Q: The target is a DUF3757 domain-containing protein from Ralstonia.

Target sequence: MRKSVTIMLVTLCSTAYAAIGTAGSTVDYCPKIADIQQTHSIYRANTNAGGEWLGIASSGSSGAIVQFDSAMIYPDQHGNAANATVGKCSYRLNSGMVDLRYQPGTTPEPRVSVTSPNVWERREGPFGLVFLECKQGDPQACKFTVNK

Starting minibinder sequence: SPNISKKELRKLTKVYVLDAVDEEMEYLKVVMDILREMLAMMKKGSKKWKELKKELNEKEKEFKALAKFFKSGDPEILETIYEAVEALV

Predicted complex (target, then binder):
């Protein structure tokens, strides 16, 4: 009885550790300013999921990034925030703004899950358009989990 | 033409399209607000009121279509745009 319980506990710990160590969820977030590289009007940063954030400053917007502004995520057409698309991470420049897009050109479109309601606030636009907005001072607080 | 890969061109095209859609949605919000203000100053059901109400309904439909684009990630529309841009380069 006692030996069987000990063996089961060791087996469960080993199995749980292996399962936890092999669970493939990737947490991603808006890049910190120091990790964003600017080349002319193009702004790039790596993602944790092995792609990049990419933004293009419009005509009239220029310069170094001075502040993170916000992030937006769109729930799917059924309102499901566990099957969402990343809208953008927005940054203020010396002049104007730049929006970074998540892994643009990837097919199929990346899907993400938002499970932290304390940093992602539901906003409602015209005609019941729902989006999630993160207005944290730290862009890396705007986290999401990349779906498999 | 510039020496740009198809992969890089798709990335830049996607960013440009999303920026353009954001700008159009912002423009439509402004137009709809103006139309709502004008409608509020008119006699409901008059000929002029009905004409502006129809225009407002059209702008609302356009806005909803753009908002749906963000939610669906519609791959067919994006693929058509990529092919058109690739043909110009």
């Amino acid at each position: 009885m006692r030996k069987s319980v000990t063996i089961m506990l060791v087996t469960l710990c080993s199995t749980a550790y292996a399962a936890i160590g092999t669970a493939g969820s990737t947490v991603d977030y808006c890049p910190k300013i120091a990790d964003i590289q600017q080349t002319h009007s193009i702004y790039r940063a790596n993602t944790n999921a092995g792609g990049e954030w990419l933004g293009i400053a419009s005509s009239g917007s220029s310069g170094a990034i001075v502040q993170f502004d916000s992030a937006m995520i769109y729930p799917d057409q059924h309102g499901n925030a566990a099957n969402a698309t990343v809208g953008k991470c927005s940054y203020r420049l010396n002049s104007g703004m730049v929006d970074l897009r998540y892994q643009p050109g990837t097919t199929p479109e990346p899907r993400v899950s938002v499970t932290s309601p304390n940093v992602w606030e539901r906003r409602e636009g015209p005609f019941g358009l729902v989006f999630l907005e993160c207005k944290q001072g730290d862009p890396q607080a705007c986290k999401f989990t990349v779906n498999k | 033409s510039p020496n740009i890969s198809k992969k890089e061109l798709r990335k830049l095209t996607k960013v440009y399209v999303l920026d353009a859609v954001d700008e159009e949605m912002e423009y439509l919000k402004v137009v709809m607000d103006i139309l709502r203000e004008m409608l509020a100053m008119m006699k409901k059901g008059s000929k002029k009121w009905k004409e502006l109400k129809k225009e407002l309904n059209e702008k609302e439909k356009e806005f909803k279509a753009l908002a749906k684009f963000f939610k669906s990630g519609d791959p067919e529309i994006l693929e058509t745009i990529y092919e058109a841009v690739e043909a110009l380069v």

A: All structures and binding outcomes here are computed predictions, and none has been measured.

Q: Binder Leu18, in the first helix, rests against target Arg101 and makes a backbone hydrogen bond to it. Suppose someone swaps in Leu18Ile. Is that an upgrade for binding?

A: No, a predicted downgrade. Ile18 holds no steady contact, and the binder sits differently. Branching next to the backbone may fit this helical site poorly. The starting sequence remains the template, the best design so far.

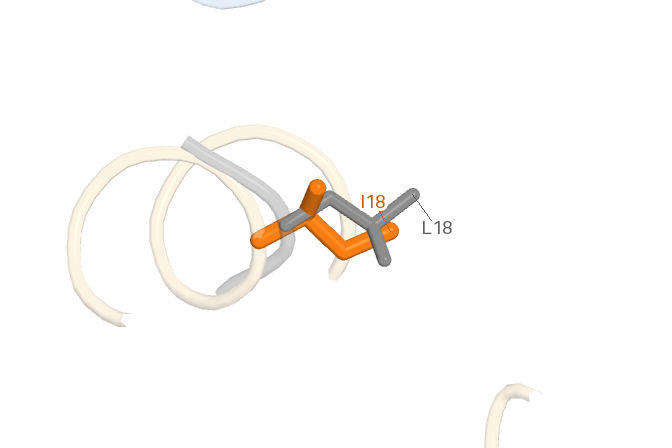
Leu18Ile, with the old side chain in gray and the new in orange; target residues, blue when shown, are too distant to draw here. These views use one predicted model apiece and draw its polar contacts as dashes; the text counts only contacts that most of the models share.

Q: Binder Lys11 forms a salt bridge with target Glu52, touches Pro104 and lies near the like-charged Arg44. If Lys11His goes in, is the complex more or less stable?

A: Far less stable, by the prediction. No reliable binding arrangement emerges, so there are no new contacts to explain it. Possibly the rigid ring fits badly where a flexible chain lay.

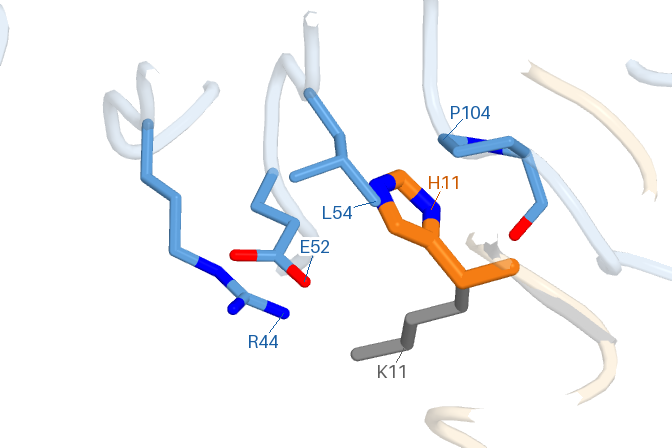
Lys11His overlaid on the template's pose, with target Arg44, Glu52, Leu54 and Pro104.

Q: Glu60, in the binder's second helix, leans on target Phe127. Imagine a design differing only by Glu60Asp. How does its affinity compare?

A: Predicted affinity is comparable. The shorter Asp60 loses Phe127, as does binder Lys64, and binder Lys29 and Phe63 leave target Pro126. Binder Lys29 and Arg36 now meet Phe127, which may compensate.

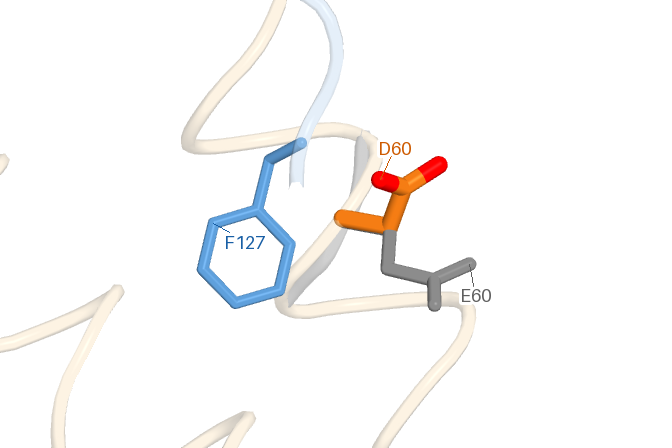
Glu60Asp beside target Phe127.

Q: Binder Arg10 only grazes target Gly105. Would Arg10Leu be an upgrade?

A: No, more of a wash in the model. Leu10 has no lasting contact, while binder Lys71 picks up target Leu129. Position 10 seems to contribute little.

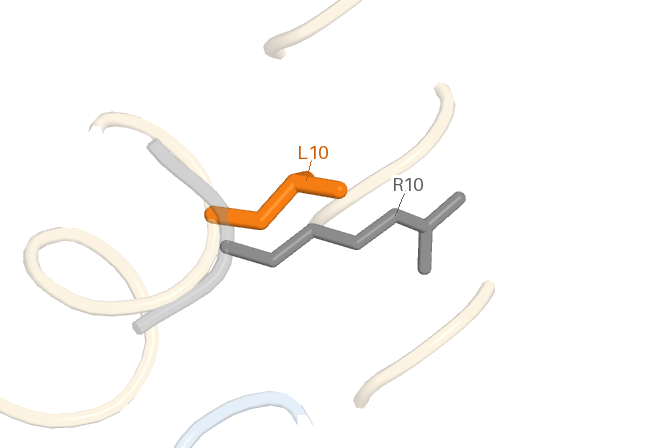
Arg10Leu, with no target residue near enough to draw.

Q: Back to binder Lys11, next to target Glu52, Arg44 and Pro104. With Lys11Thr, is the complex more or less stable?

A: About equally stable, as modelled. Thr11 sits against target Pro104 and Gly105. Binder Lys71 gains a backbone hydrogen bond to target Arg111, and binder Asp74 bonds to the backbone of target Glu109, despite their like charges. The Glu52 salt bridge is gone, so its loss alone is unlikely to explain the histidine result.

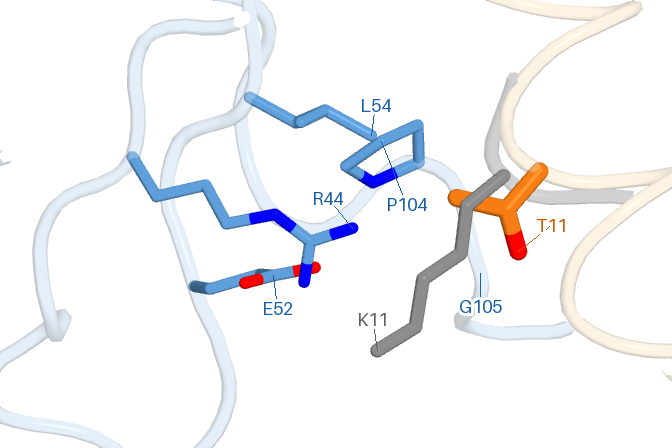
Lys11Thr with target Arg44, Glu52, Leu54, Pro104 and Gly105.

Q: Binder Asp22 makes salt bridges with target Lys88 and Arg101, close to the acidic Asp99. How does affinity compare with only Asp22Asn changed?

A: Predicted affinity is far lower than the template's, and the binder cannot be placed with confidence. Asparagine is similar in size but neutral, which suggests that a negative charge facing those two basic residues matters more than any repulsion from Asp99.

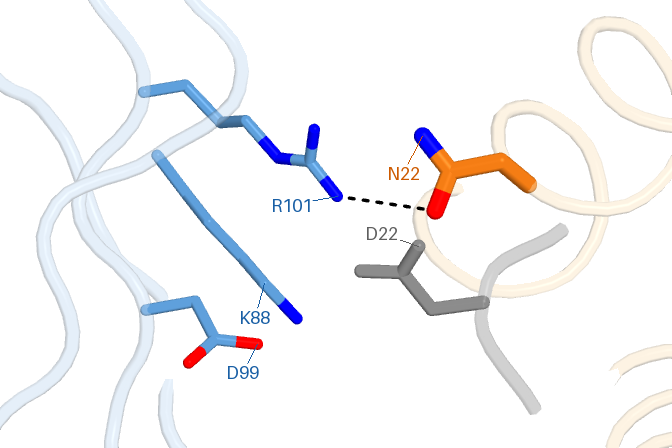
Asp22Asn with target Lys88, Asp99 and Arg101.

Q: Pro2, in a loop at the binder's start, has no steady contact with the target. Suppose Pro2Asn is swapped in. Is that an upgrade?

A: No, the prediction is a wash. Asn2 finds no regular partner either, so this loop position probably has little bearing on the interface.

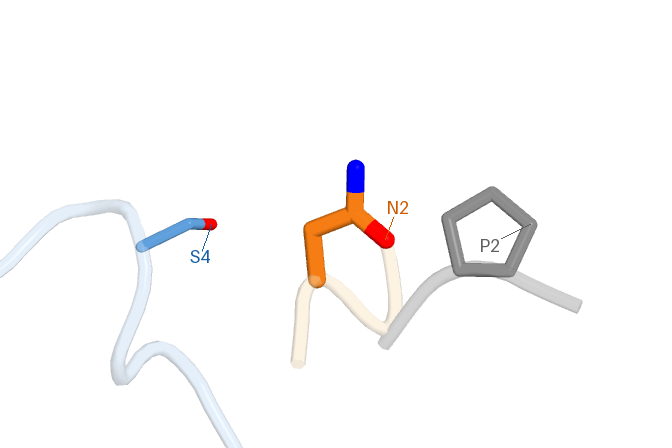
Pro2Asn with target Ser4.

Q: Binder Arg36, in the first helix, just brushes target Phe127. Does Arg36Pro make the complex more or less stable?

A: It is computed to be about equally stable. Pro36 has no persistent contact, and binder Lys71 gains a backbone hydrogen bond to target Arg111. Proline usually strains a helix, and the contacts don't show why it is tolerated here.

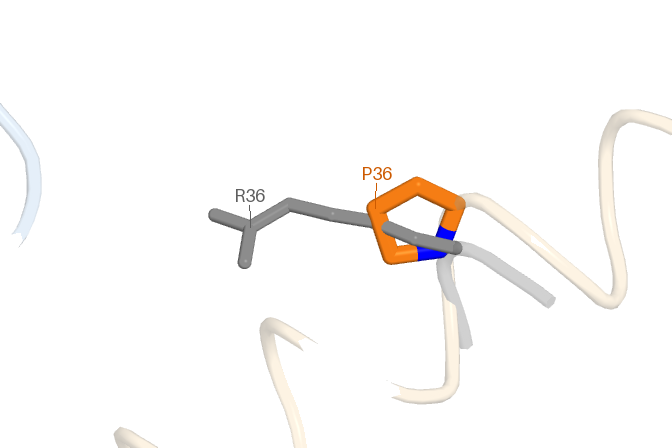
Arg36Pro, with no target residue within drawing range.

Q: Binder Lys48, in the second helix, doesn't engage the target. Imagine Lys48Glu as the only change. What happens to affinity?

A: Expected affinity is roughly unchanged. Glu48 also stays clear of the target, so the reversed charge presumably has nothing there to attract or repel.

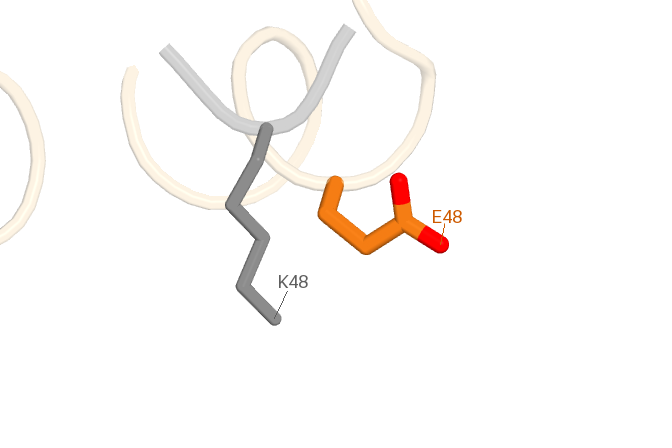
Lys48Glu, with no target residue close enough to show.

Q: Binder Lys14 lies against target Pro104 and forms a salt bridge with Glu109. Would swapping in Lys14Asn upgrade binding?

A: No, it is a large predicted downgrade, leaving no dependable picture of the complex. A short, neutral asparagine probably can neither stretch along Pro104 nor replace the charge pairing with Glu109.

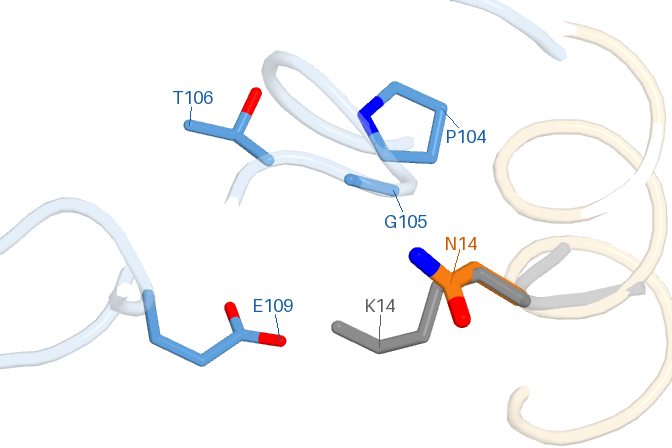
Lys14Asn overlaid on the template's pose, with target Pro104, Gly105, Thr106 and Glu109.

Q: The template still has Glu60 against target Phe127. If Glu60Ile goes in, is the complex more or less stable?

A: About equally stable in the prediction. Ile60 keeps the contact, and binder Arg36 joins it. A hydrophobic side chain suits an aromatic neighbor, but glutamate's own carbon chain may already serve as well.

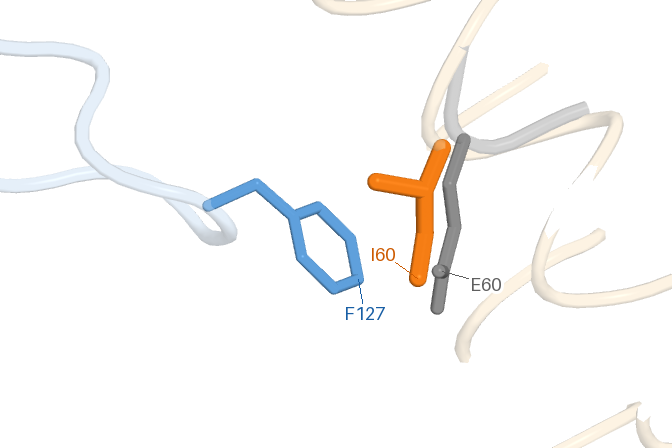
Glu60Ile next to target Phe127.

Q: Binder Met32 also touches target Phe127, from the first helix. How does a design differing only by Met32Gly compare in affinity?

A: Its predicted affinity is higher, and it becomes the template. Gly32 hardly reaches Phe127, and binder Leu56 now meets the ring. Binder Lys64 leaves Phe127, and binder Ala67 leaves target Leu129. Removing bulk may let Phe127 settle better between the helices, even though glycine generally makes a helix less stable.

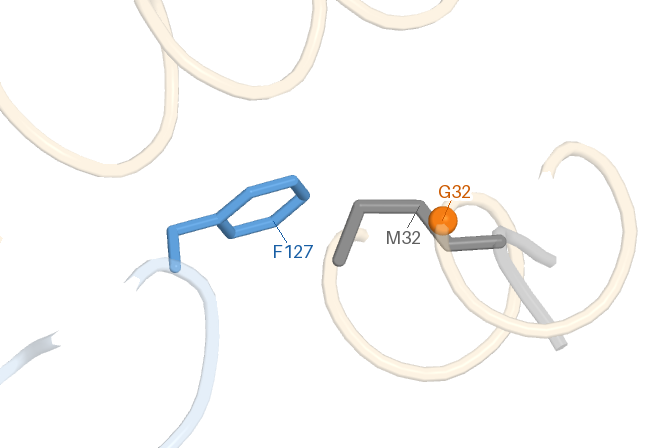
Met32Gly with target Phe127.

Q: In this template, binder Phe63 contacts target Pro126, Phe127 and Leu129. Suppose someone swaps in Phe63Trp. Is that an upgrade?

A: No, a downgrade as modelled. Trp63 keeps Phe127 and Leu129 but loses Pro126, while binder Ala67 regains Leu129. The larger ring may fit this hydrophobic patch less well. Phe63 stays.

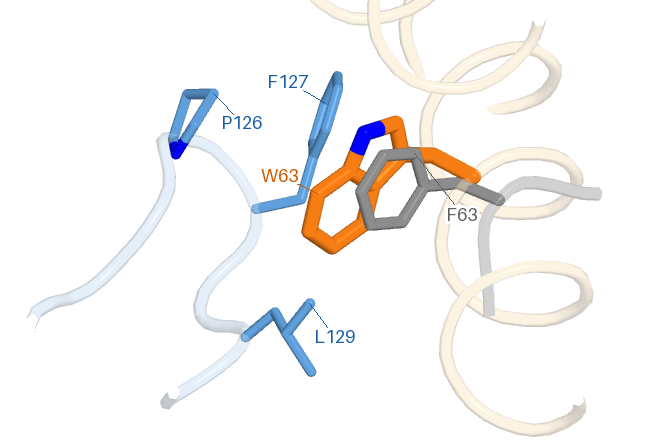
Phe63Trp with target Pro126, Phe127 and Leu129.

Q: Binder Leu12, in the first helix, rests on Ile56 in a target strand. Is the complex more or less stable with Leu12Val?

A: Its computed stability is about the same. Val12 still reaches Ile56, and binder Tyr16 now touches it too, perhaps making up for the smaller side chain.

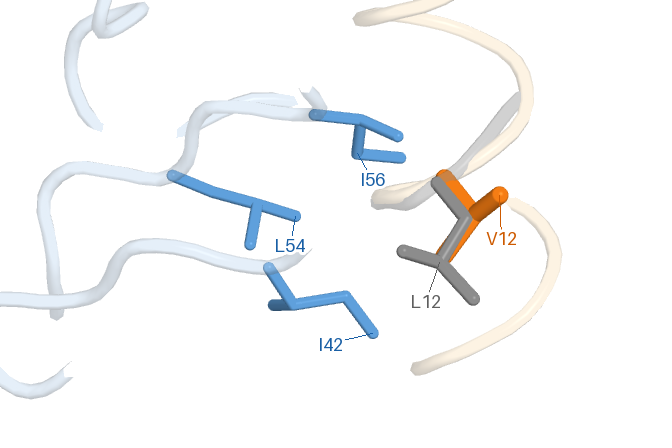
Leu12Val with target Ile42, Leu54 and Ile56.

Q: Imagine Leu12Tyr instead, at that same contact with target Ile56. How does affinity compare?

A: It is predicted to be comparable. Tyr12 spreads over target Ile42, Leu54 and Ile56 and hydrogen bonds to Arg44. The added contacts bring no clear gain, so the site appears to accept several sizes. The template keeps leucine.

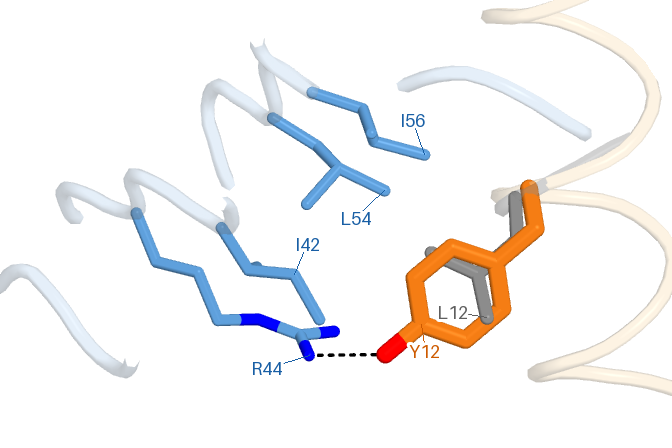
Leu12Tyr with target Ile42, Arg44, Leu54 and Ile56.

Q: Binder Phe70, late in the second helix, lies against target Tyr74 and makes a backbone hydrogen bond to Thr85. Would Phe70Ala be an upgrade?

A: Yes, a predicted upgrade, and it joins Met32Gly in the template. Ala70 only skims Tyr74, while binder Leu12 gains contact with target Leu54. Losing the ring may let the binder seat itself better, though the local contacts don't establish that.

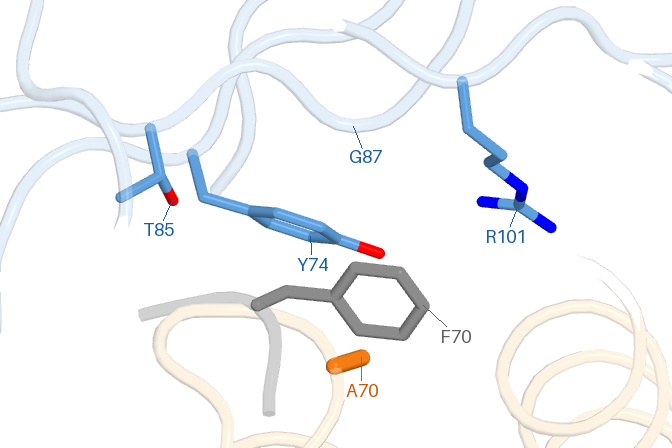
Phe70Ala with target Tyr74, Thr85, Gly87 and Arg101.

Q: Binder Glu60 still touches target Phe127. If Glu60Asp goes into this template, is the complex more or less stable?

A: About equally stable, the model says. This time Asp60 keeps its contact with Phe127. With aspartate and isoleucine both tolerated, position 60 looks undemanding, and glutamate stays.

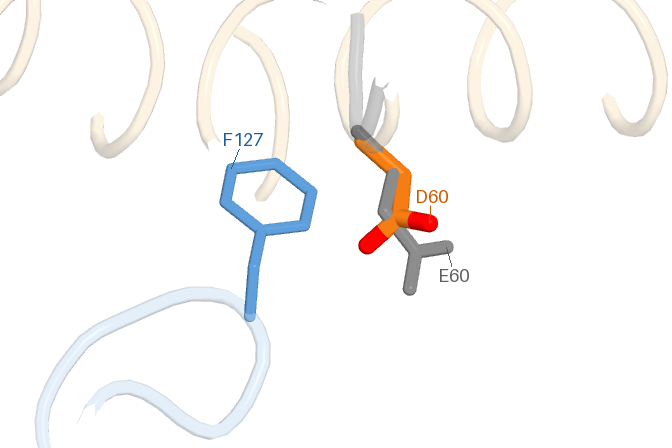
Glu60Asp with target Phe127.

Q: Binder Lys64 now has only a glancing contact with target Phe127. How does affinity compare if Lys64Val is the sole mutation?

A: Modelled affinity is roughly unchanged. Val64 makes no steady contact, and there was probably little to lose. The template keeps lysine.

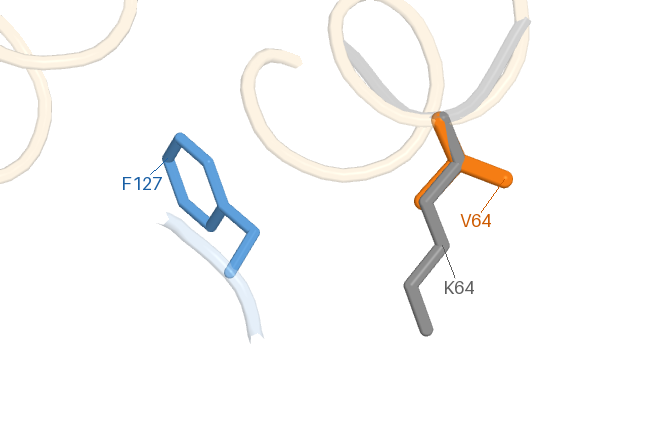
Lys64Val with target Phe127.

Q: Which design comes out best overall?

A: Met32Gly+Phe70Ala, which is predicted to bind far better than the starting design, with a confidently modelled interface.

Its sequence: SPNISKKELRKLTKVYVLDAVDEEMEYLKVVGDILREMLAMMKKGSKKWKELKKELNEKEKEFKALAKFAKSGDPEILETIYEAVEALV

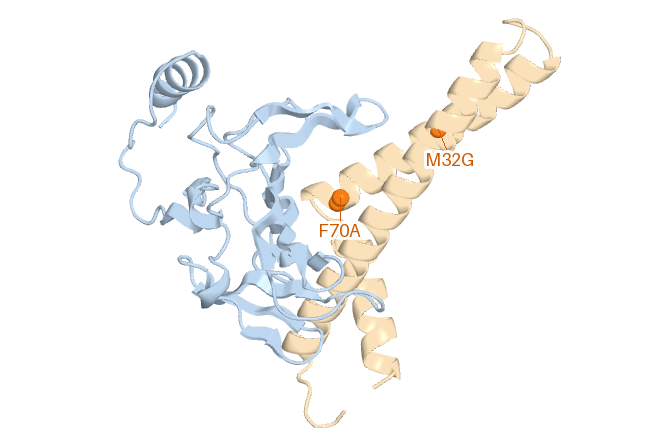
The whole final complex, with the target in pale blue, the binder in pale orange and the Met32Gly+Phe70Ala positions as orange spheres.

Q: What does this target want from a binder?

A: The predictions favor a first helix with matched charges around a hydrophobic center. Binder Asp22 pairs with target Lys88 and Arg101, and binder Lys14 with target Glu109; asparagine at either position is very costly. Binder Leu18, against target Arg101, is preferred over isoleucine. Binder Leu12 and Val15 cover the target strand around Leu54 and Ile56, while binder Glu8 and Asp19 pair with target Arg44 and Arg101, respectively. Of those four, only position 12 is varied, and it accepts valine or tyrosine.

On the second helix, the predictions favor phenylalanine over tryptophan at binder position 63, against target Pro126, Phe127 and Leu129. Binder Leu56 and Glu60 also touch Phe127, and binder Lys71 meets target Tyr74 and Thr85.

They also favor small residues at binder positions 32 and 70, where glycine and alanine outdo methionine and phenylalanine despite touching the target less. Histidine is best avoided at position 11, where either lysine or threonine serves.